Stepwise mutation of a nanobody against a chagasin domain protein

The target was the proteinase inhibitor I42 chagasin domain-containing protein from Chloroflexales.

Target sequence, possibly a single domain of the protein: MVVTLPPASPEVTLAVGQVIRLIPPQDAAGWNISYSDDILTMLTAADQVDHPGDTGWQLRAIRPGQTDAMVTSRPEPCPTSQPCSPPVMQFTLSVIVRT

Starting nanobody (VHH) sequence, numbered sequentially along the chain: QVQLVESGGGLVQAGGSLRLSCAASGRTSRIQLMGWFRQAPGKEREIVGAIFWKTGVTYYADSVRGRVTISRDYAQNTVYLQMNSLKPEDTAVYYCAASENRFIMNPEREEEYDYWGQGTQVTVSS

Co-folded model of the target and the binder:
Amino acid sequence: MVVTLPPASPEVTLAVGQVIRLIPPQDAAGWNISYSDDILTMLTAADQVDHPGDTGWQLRAIRPGQTDAMVTSRPEPCPTSQPCSPPVMQFTLSVIVRT
Amino acid sequence: QVQLVESGGGLVQAGGSLRLSCAASGRTSRIQLMGWFRQAPGKEREIVGAIFWKTGVTYYADSVRGRVTISRDYAQNTVYLQMNSLKPEDTAVYYCAASENRFIMNPEREEEYDYWGQGTQVTVSS
Repeated sequence: MVVTLPPASPEVTLAVGQVIRLIPPQDAAGWNISYSDDILTMLTAADQVDHPGDTGWQLRAIRPGQTDAMVTSRPEPCPTSQPCSPPVMQFTLSVIVRT
Repeated sequence: QVQLVESGGGLVQAGGSLRLSCAASGRTSRIQLMGWFRQAPGKEREIVGAIFWKTGVTYYADSVRGRVTISRDYAQNTVYLQMNSLKPEDTAVYYCAASENRFIMNPEREEEYDYWGQGTQVTVSS
């Protein structure tokens, strides 16, 4: 399953063993992602998790239950010669895993 | 429902500092974002800054960057706005706002916020 953030629905349902791919907006480069590692496991390589690009994150459902997958863009430093305040984005997706 | 109560407003001299507080009560478990806005006389209400509730990530408007700090007390459901190096143009009614939106694209937009406090007056004299 491929989900482009922000998705049309705040909830998705997976079967155990199913993989979801979350693709963030490309106007921010750095991201934090959190979820329950009892419910989902990260398949994306550890050195790519903070900067997933247009590939996004791949997560496998490993146990029935529910977790929020919370995705937050990192603040970018502003150039010293120009004021800037890039928006900080946050997406909270409810992931339901069924048997 | 969420209720927001601002406090800490008042009169302060230019160059001074002031700390505003906003206490949230009611069904606060769904809050995703807390914001501070201000409205000067004759002007549109504008963002000052915001904090994402669970992560503590902050956003600041360019006009106040380097002079304000937003912090939270997660246990007391309270957000703070520390303002330093205050200027007469900082004179405004300051509003606390809260969002339950699960998809936040821009913390500057008032439409991101579901609940609003009544505001607290800050007056900076020269």

Every structure and binding outcome described here came from computation, and none was measured.

The first step was F52→H, in CDR2 of the binder. F52 lay against V88 and Q90 of the target. With F52→H, the binder was predicted to grip the target far worse than the starting design, which remained the baseline. The variant could not be placed on the target with confidence, so its contacts were unknown. Histidine keeps a flat ring but is smaller and much more polar than phenylalanine, and it was probably a poor cover for the nonpolar side chain of the target's V88.

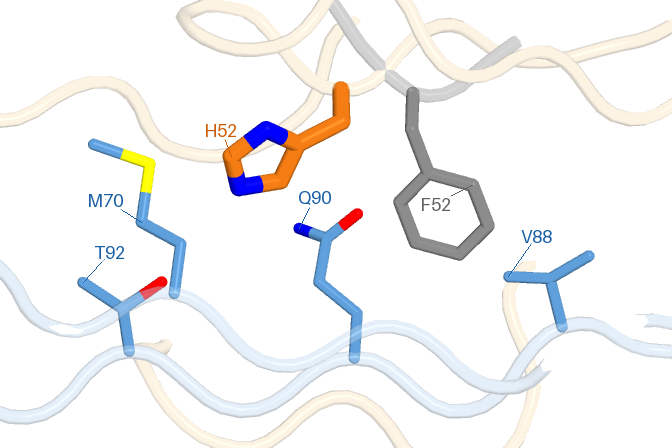
F52→H near target residues M70, V88, Q90 and T92, with the old side chain in gray, the new one in orange and the target's residues in blue. Here and below, any dashes link polar atoms that lie close in one sampled model; the text counts only contacts that most of the models share.

The next step, V57→D, changed a CDR2 valine that rested on the target's P75. If tested, this variant would be expected to come out about level with the baseline, and the mutation was not kept. The aspartate only grazed target residues T72 and Q90, while the binder's T55 gained contact with the target's M70 and a hydrogen bond to its Q90. Those gains may have offset the lost contact, or the valine may have contributed little to begin with.

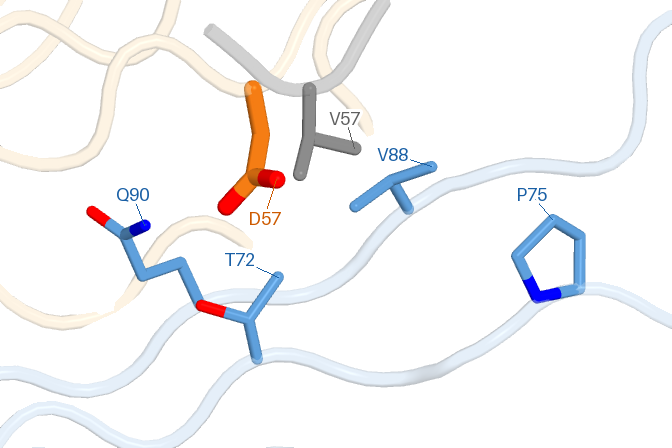
V57→D with target residues T72, P75, V88 and Q90.

Y59→G removed a CDR2 side chain that made only glancing contact with S85, P86 and V88 of the target. The computed result was weaker binding, and the baseline stood. No reliable bound structure emerged. Such light contacts did not readily explain the loss, but glycine both removes a large ring and loosens the backbone, so the tyrosine may have been helping to hold CDR2 in shape.

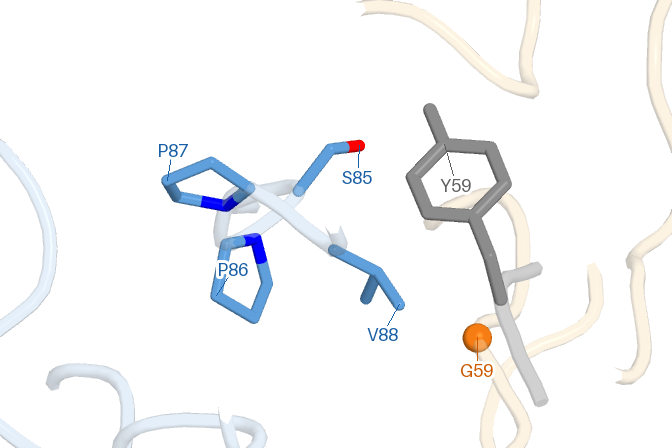
Y59→G with target residues S85, P86, P87 and V88.

In CDR1, Q32→Y replaced a glutamine that formed a hydrogen bond with the target's T92. Carrying Q32→Y, the nanobody was predicted to be a weaker binder than the baseline, and the mutation was dropped. The tyrosine leaned against T92 without bonding to it, although the binder's T55 picked up a hydrogen bond to the target's Q90. A rigid ring apparently could not stand in for a flexible amide able to reach the threonine's polar atoms.

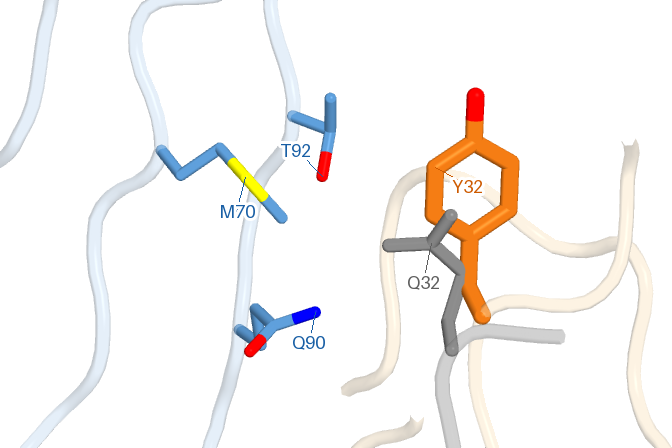
Q32→Y with target residues M70, Q90 and T92.

M105→I altered a CDR3 methionine that nestled against P6 and F91 of the target. Set against the baseline, its predicted binding was worse, and methionine stayed. The variant's position on the target was too uncertain for its contacts to be read. Both residues are hydrophobic and similar in volume, which pointed to shape as the likely cause. Methionine is long and can bend to fit between rings, whereas isoleucine is shorter and branches next to the backbone.

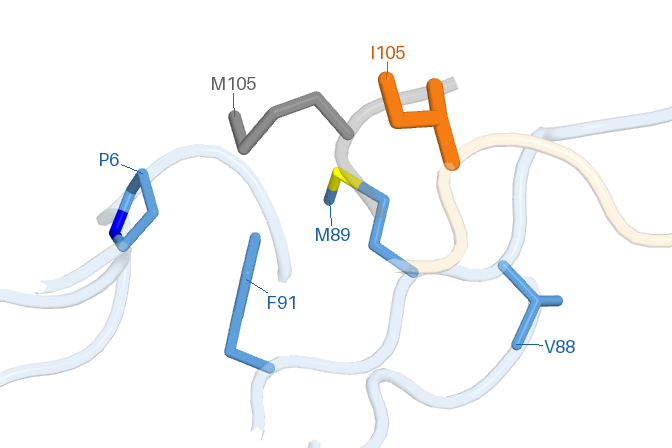
M105→I with target residues P6, V88, M89 and F91.

The next mutation, T55→N, fell on a CDR2 threonine that just brushed the target's M70, T72 and Q90. On evaluation, this variant was predicted to bind more strongly, and it became the new baseline. The asparagine settled against M70 and formed a hydrogen bond with T72. Its polar atoms extend farther from the backbone than threonine's hydroxyl, and that extra reach probably turned a near miss into a useful interaction.

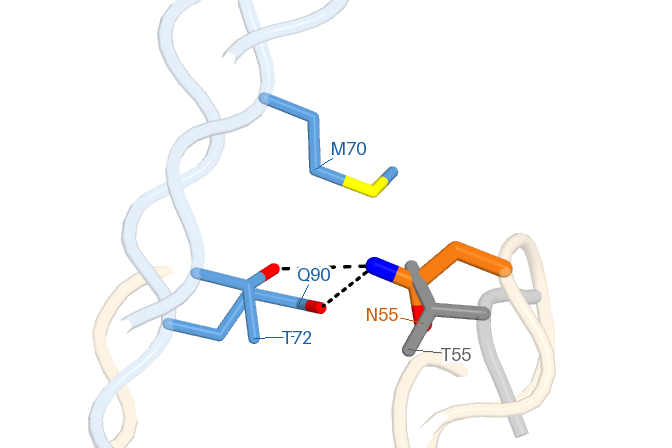
T55→N with target residues M70, T72 and Q90.

V57→I returned to the binder's position 57, where the valine now lay against the target's T72. With V57→I, the binder was predicted to hold the target better, and the mutation joined T55→N in the baseline. The isoleucine kept the contact with T72 and also reached the target's N32. The binder's F52 gained contact with T72 as well, while its F103 lost touch with the target's P6. Since aspartate had been tolerated here, the position seemed to offer spare room more than an essential contact, and one added carbon probably helped to fill it.

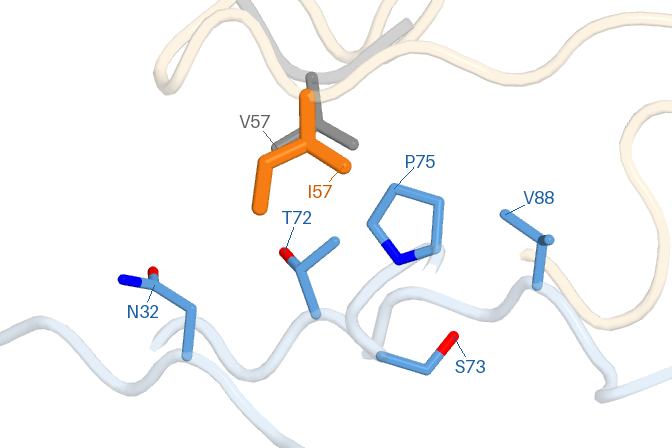
V57→I with target residues N32, T72, S73, P75 and V88.

P107→W exchanged a CDR3 proline that sat against the target's V88. In a test, this variant would be expected to fall far behind the baseline, and it was set aside. The prediction gave no dependable arrangement of the complex. Tryptophan is the largest amino acid, and the simplest inference was that its double ring did not fit where the loop ran close to the target.

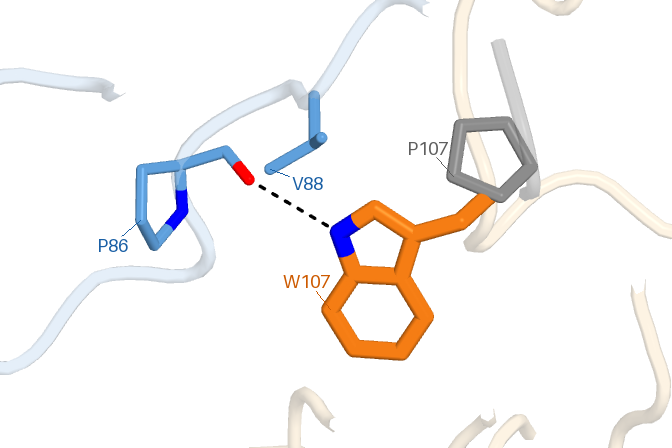
P107→W with target residues P86 and V88.

F52→M changed the CDR2 phenylalanine, which by now touched T72, V88 and Q90 of the target. The calculation indicated weaker binding, so the baseline was unchanged. Of those partners, methionine retained only Q90, and the binder's I104 also came to rest on that residue. Together with the histidine result, this suggested that neither a ring nor hydrophobicity was enough by itself. The site appeared to need a broad, nonpolar face that could span several target side chains.

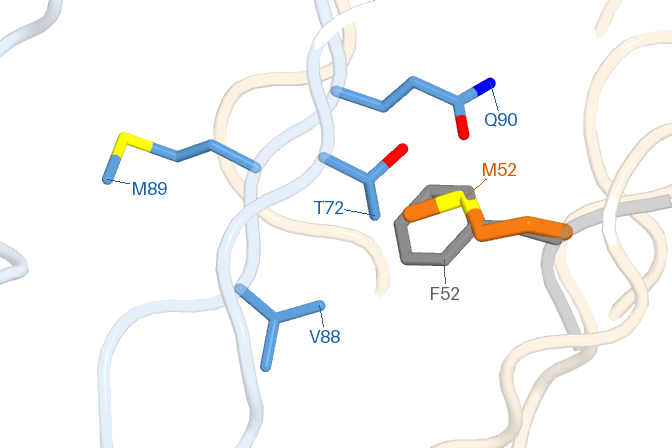
F52→M with target residues T72, V88, M89 and Q90.

Q32→N shortened the CDR1 side chain that was hydrogen bonded to the target's T92. Carrying this mutation, the nanobody was probably a weaker binder than the baseline, according to the prediction, and glutamine was retained. The asparagine lost the bond and only skimmed the target's Q90. The binder's N55 gained a hydrogen bond to Q90, but its F52 drew away from the target's T72. Asparagine has the same amide as glutamine on a chain one carbon shorter, so reach was the likely shortcoming.

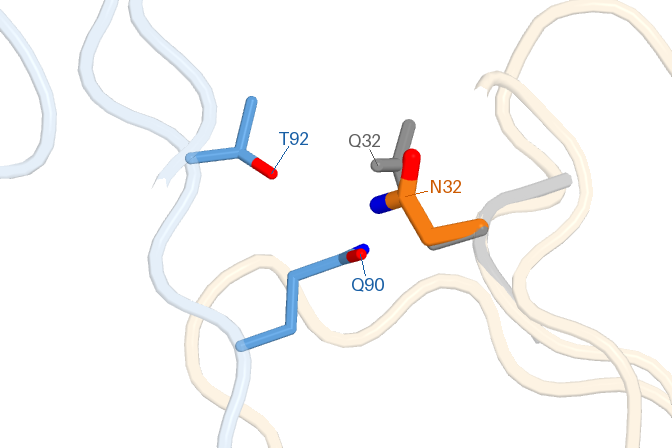
Q32→N with target residues Q90 and T92.

Q32→I put a nonpolar residue in place of the same glutamine, the partner of the target's T92. Compared with the baseline, modelled binding was worse, and the mutation was not adopted. Isoleucine made only faint contact with the target's Q90 and T92. Elsewhere in the binder, N55 bonded to the target's Q90 but left its M70, D62 bonded to the backbone of the target's S85, and M105 touched the target's M89. Tyrosine, asparagine and isoleucine had each lost the hydrogen bond to T92, which suggested that it mattered more than the scattered contacts gained.

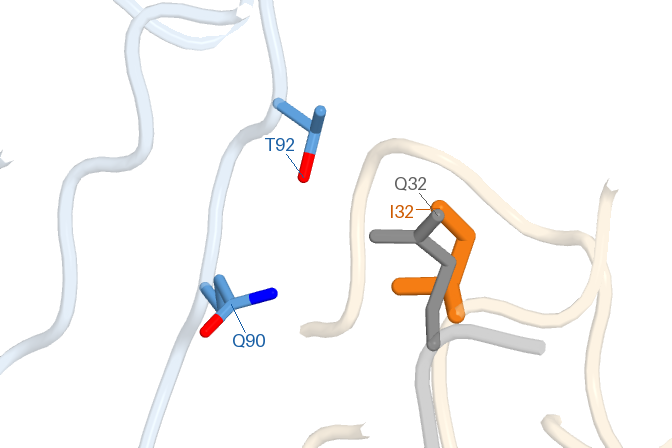
Q32→I with target residues Q90 and T92.

T58→W enlarged a CDR2 residue that scarcely met the target's P75. When evaluated, the variant was predicted to bind more weakly than the baseline, and it was discarded. Despite its size, the tryptophan came no more into contact with P75 than threonine had. The binder's N55 gained a hydrogen bond to the target's Q90, and its F103 regained the target's P6. These contacts did not account for the decline, though the bulky ring may have disturbed the binder's own packing.

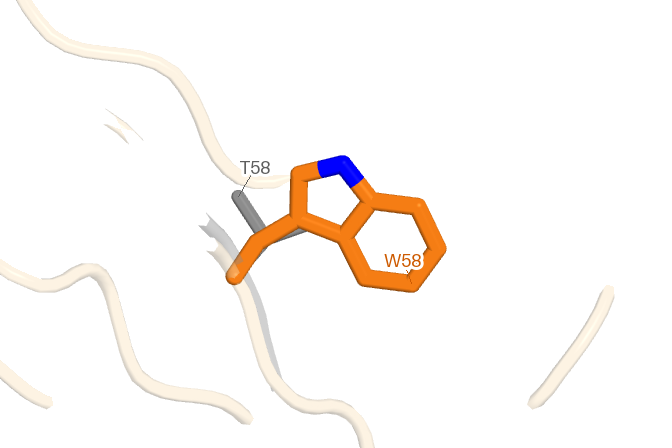
T58→W, with no target residue close enough to be drawn.

R102→G removed a CDR3 arginine that formed a salt bridge with the target's D68. This residue also lay against the target's T92 and was hydrogen bonded to its backbone, in part through main-chain pairing. With R102→G, the predicted grip on the target was far worse, and the baseline was kept. No trustworthy complex was obtained. Glycine offers neither charge nor a side chain to pack, and its flexibility could also have loosened the backbone pairing, so the loss could not be assigned to the salt bridge alone.

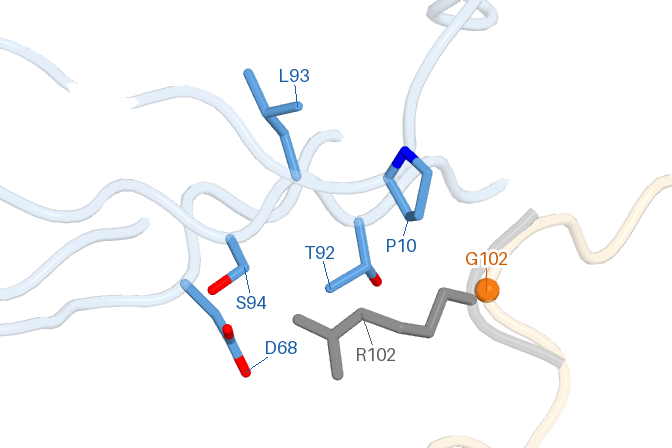
R102→G with target residues P10, D68, T92, L93 and S94.

P107→V revisited the CDR3 proline lying on the target's V88. If tested, this variant should come out ahead according to the prediction, and it became the baseline, alongside T55→N and V57→I. The valine still packed against V88 and added a hydrogen bond between the two backbones, while the binder's N55 lost contact with the target's M70. Proline has no backbone NH to donate, so replacing it probably let CDR3 extend its pairing with the target. Tryptophan also has that NH, but valine evidently supplied it with a side chain compact enough to fit.

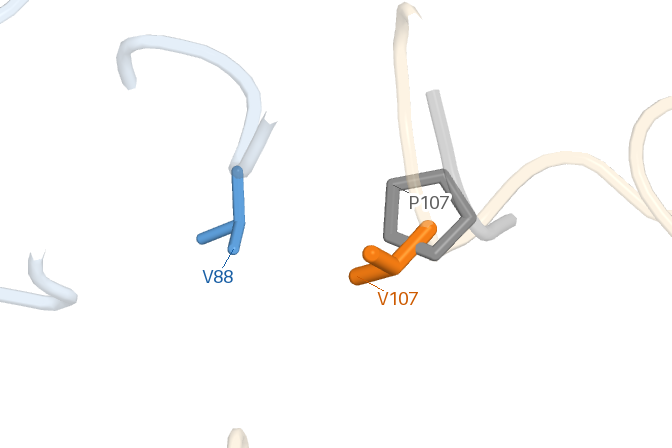
P107→V with target residue V88.

I104→P changed a CDR3 residue whose backbone was hydrogen bonded to that of the target's Q90. Computed binding was far weaker than for the baseline, and isoleucine stayed. The variant had no convincing placement on the target. The chemistry was the reverse of the preceding step, since proline removes the backbone NH and constrains the chain. In the middle of a paired stretch, it probably broke the bond to Q90 and misaligned the neighboring residues.

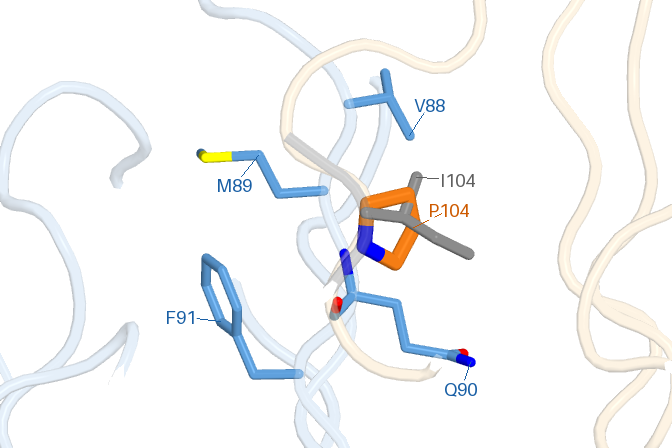
I104→P laid onto the earlier design's pose, with target residues V88, M89, Q90 and F91.

N106→Y replaced a CDR3 asparagine that rested against the target's P87. Carrying N106→Y, the nanobody was predicted to be a far weaker binder than the baseline, and the mutation was rejected. The tyrosine left P87 and made only marginal contact with the target's V88. The binder's N55 recovered contact with the target's M70, but its V107 lost the backbone hydrogen bond to V88. The larger ring probably pushed this part of the loop out of line, undoing the pairing next door.

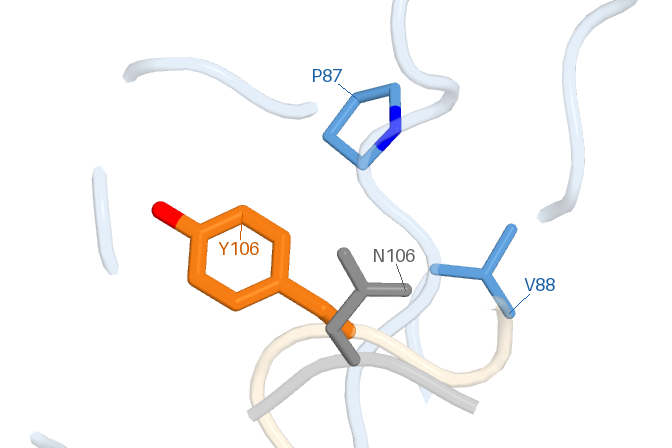
N106→Y with target residues P87 and V88.

The best design overall carried T55→N, V57→I and P107→V. It was predicted to bind far better than the starting nanobody, and its interface was modelled with confidence.

Final nanobody sequence: QVQLVESGGGLVQAGGSLRLSCAASGRTSRIQLMGWFRQAPGKEREIVGAIFWKNGITYYADSVRGRVTISRDYAQNTVYLQMNSLKPEDTAVYYCAASENRFIMNVEREEEYDYWGQGTQVTVSS

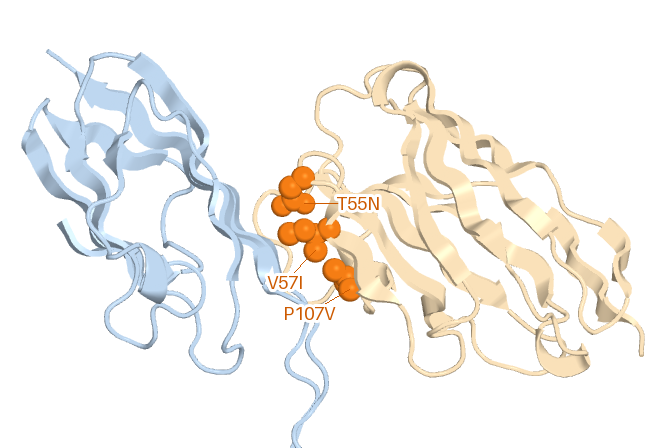
The final complex, with the target in pale blue, the binder in pale orange and the side chains that differ from the start as orange spheres.

For this target, the predictions favored a CDR3 running alongside residues V88 to T92, with the backbones of binder positions 102, 104 and 107 bonded to the target's T92, Q90 and V88, respectively. Along this stretch they favored arginine at binder position 102, facing the target's D68, flexible methionine at 105, against the target's P6 and F91, and compact residues at 106 and 107. The binder's F103 covered the target's P7, P10 and F91, though no substitution tested its importance.

Beside that stretch, the predictions favored glutamine at binder position 32 to reach the target's T92, and phenylalanine at 52 to span its T72, V88 and Q90. Around the target's T72, they preferred a hydrogen-bonding asparagine at binder position 55 and a space-filling isoleucine at 57, with tyrosine retained at 59 next to the target's V88. They disfavored proline at binder positions 104 and 107, glycine at 59 and 102, a branched isoleucine at 105, and large aromatic rings at 32, 58, 106 and 107.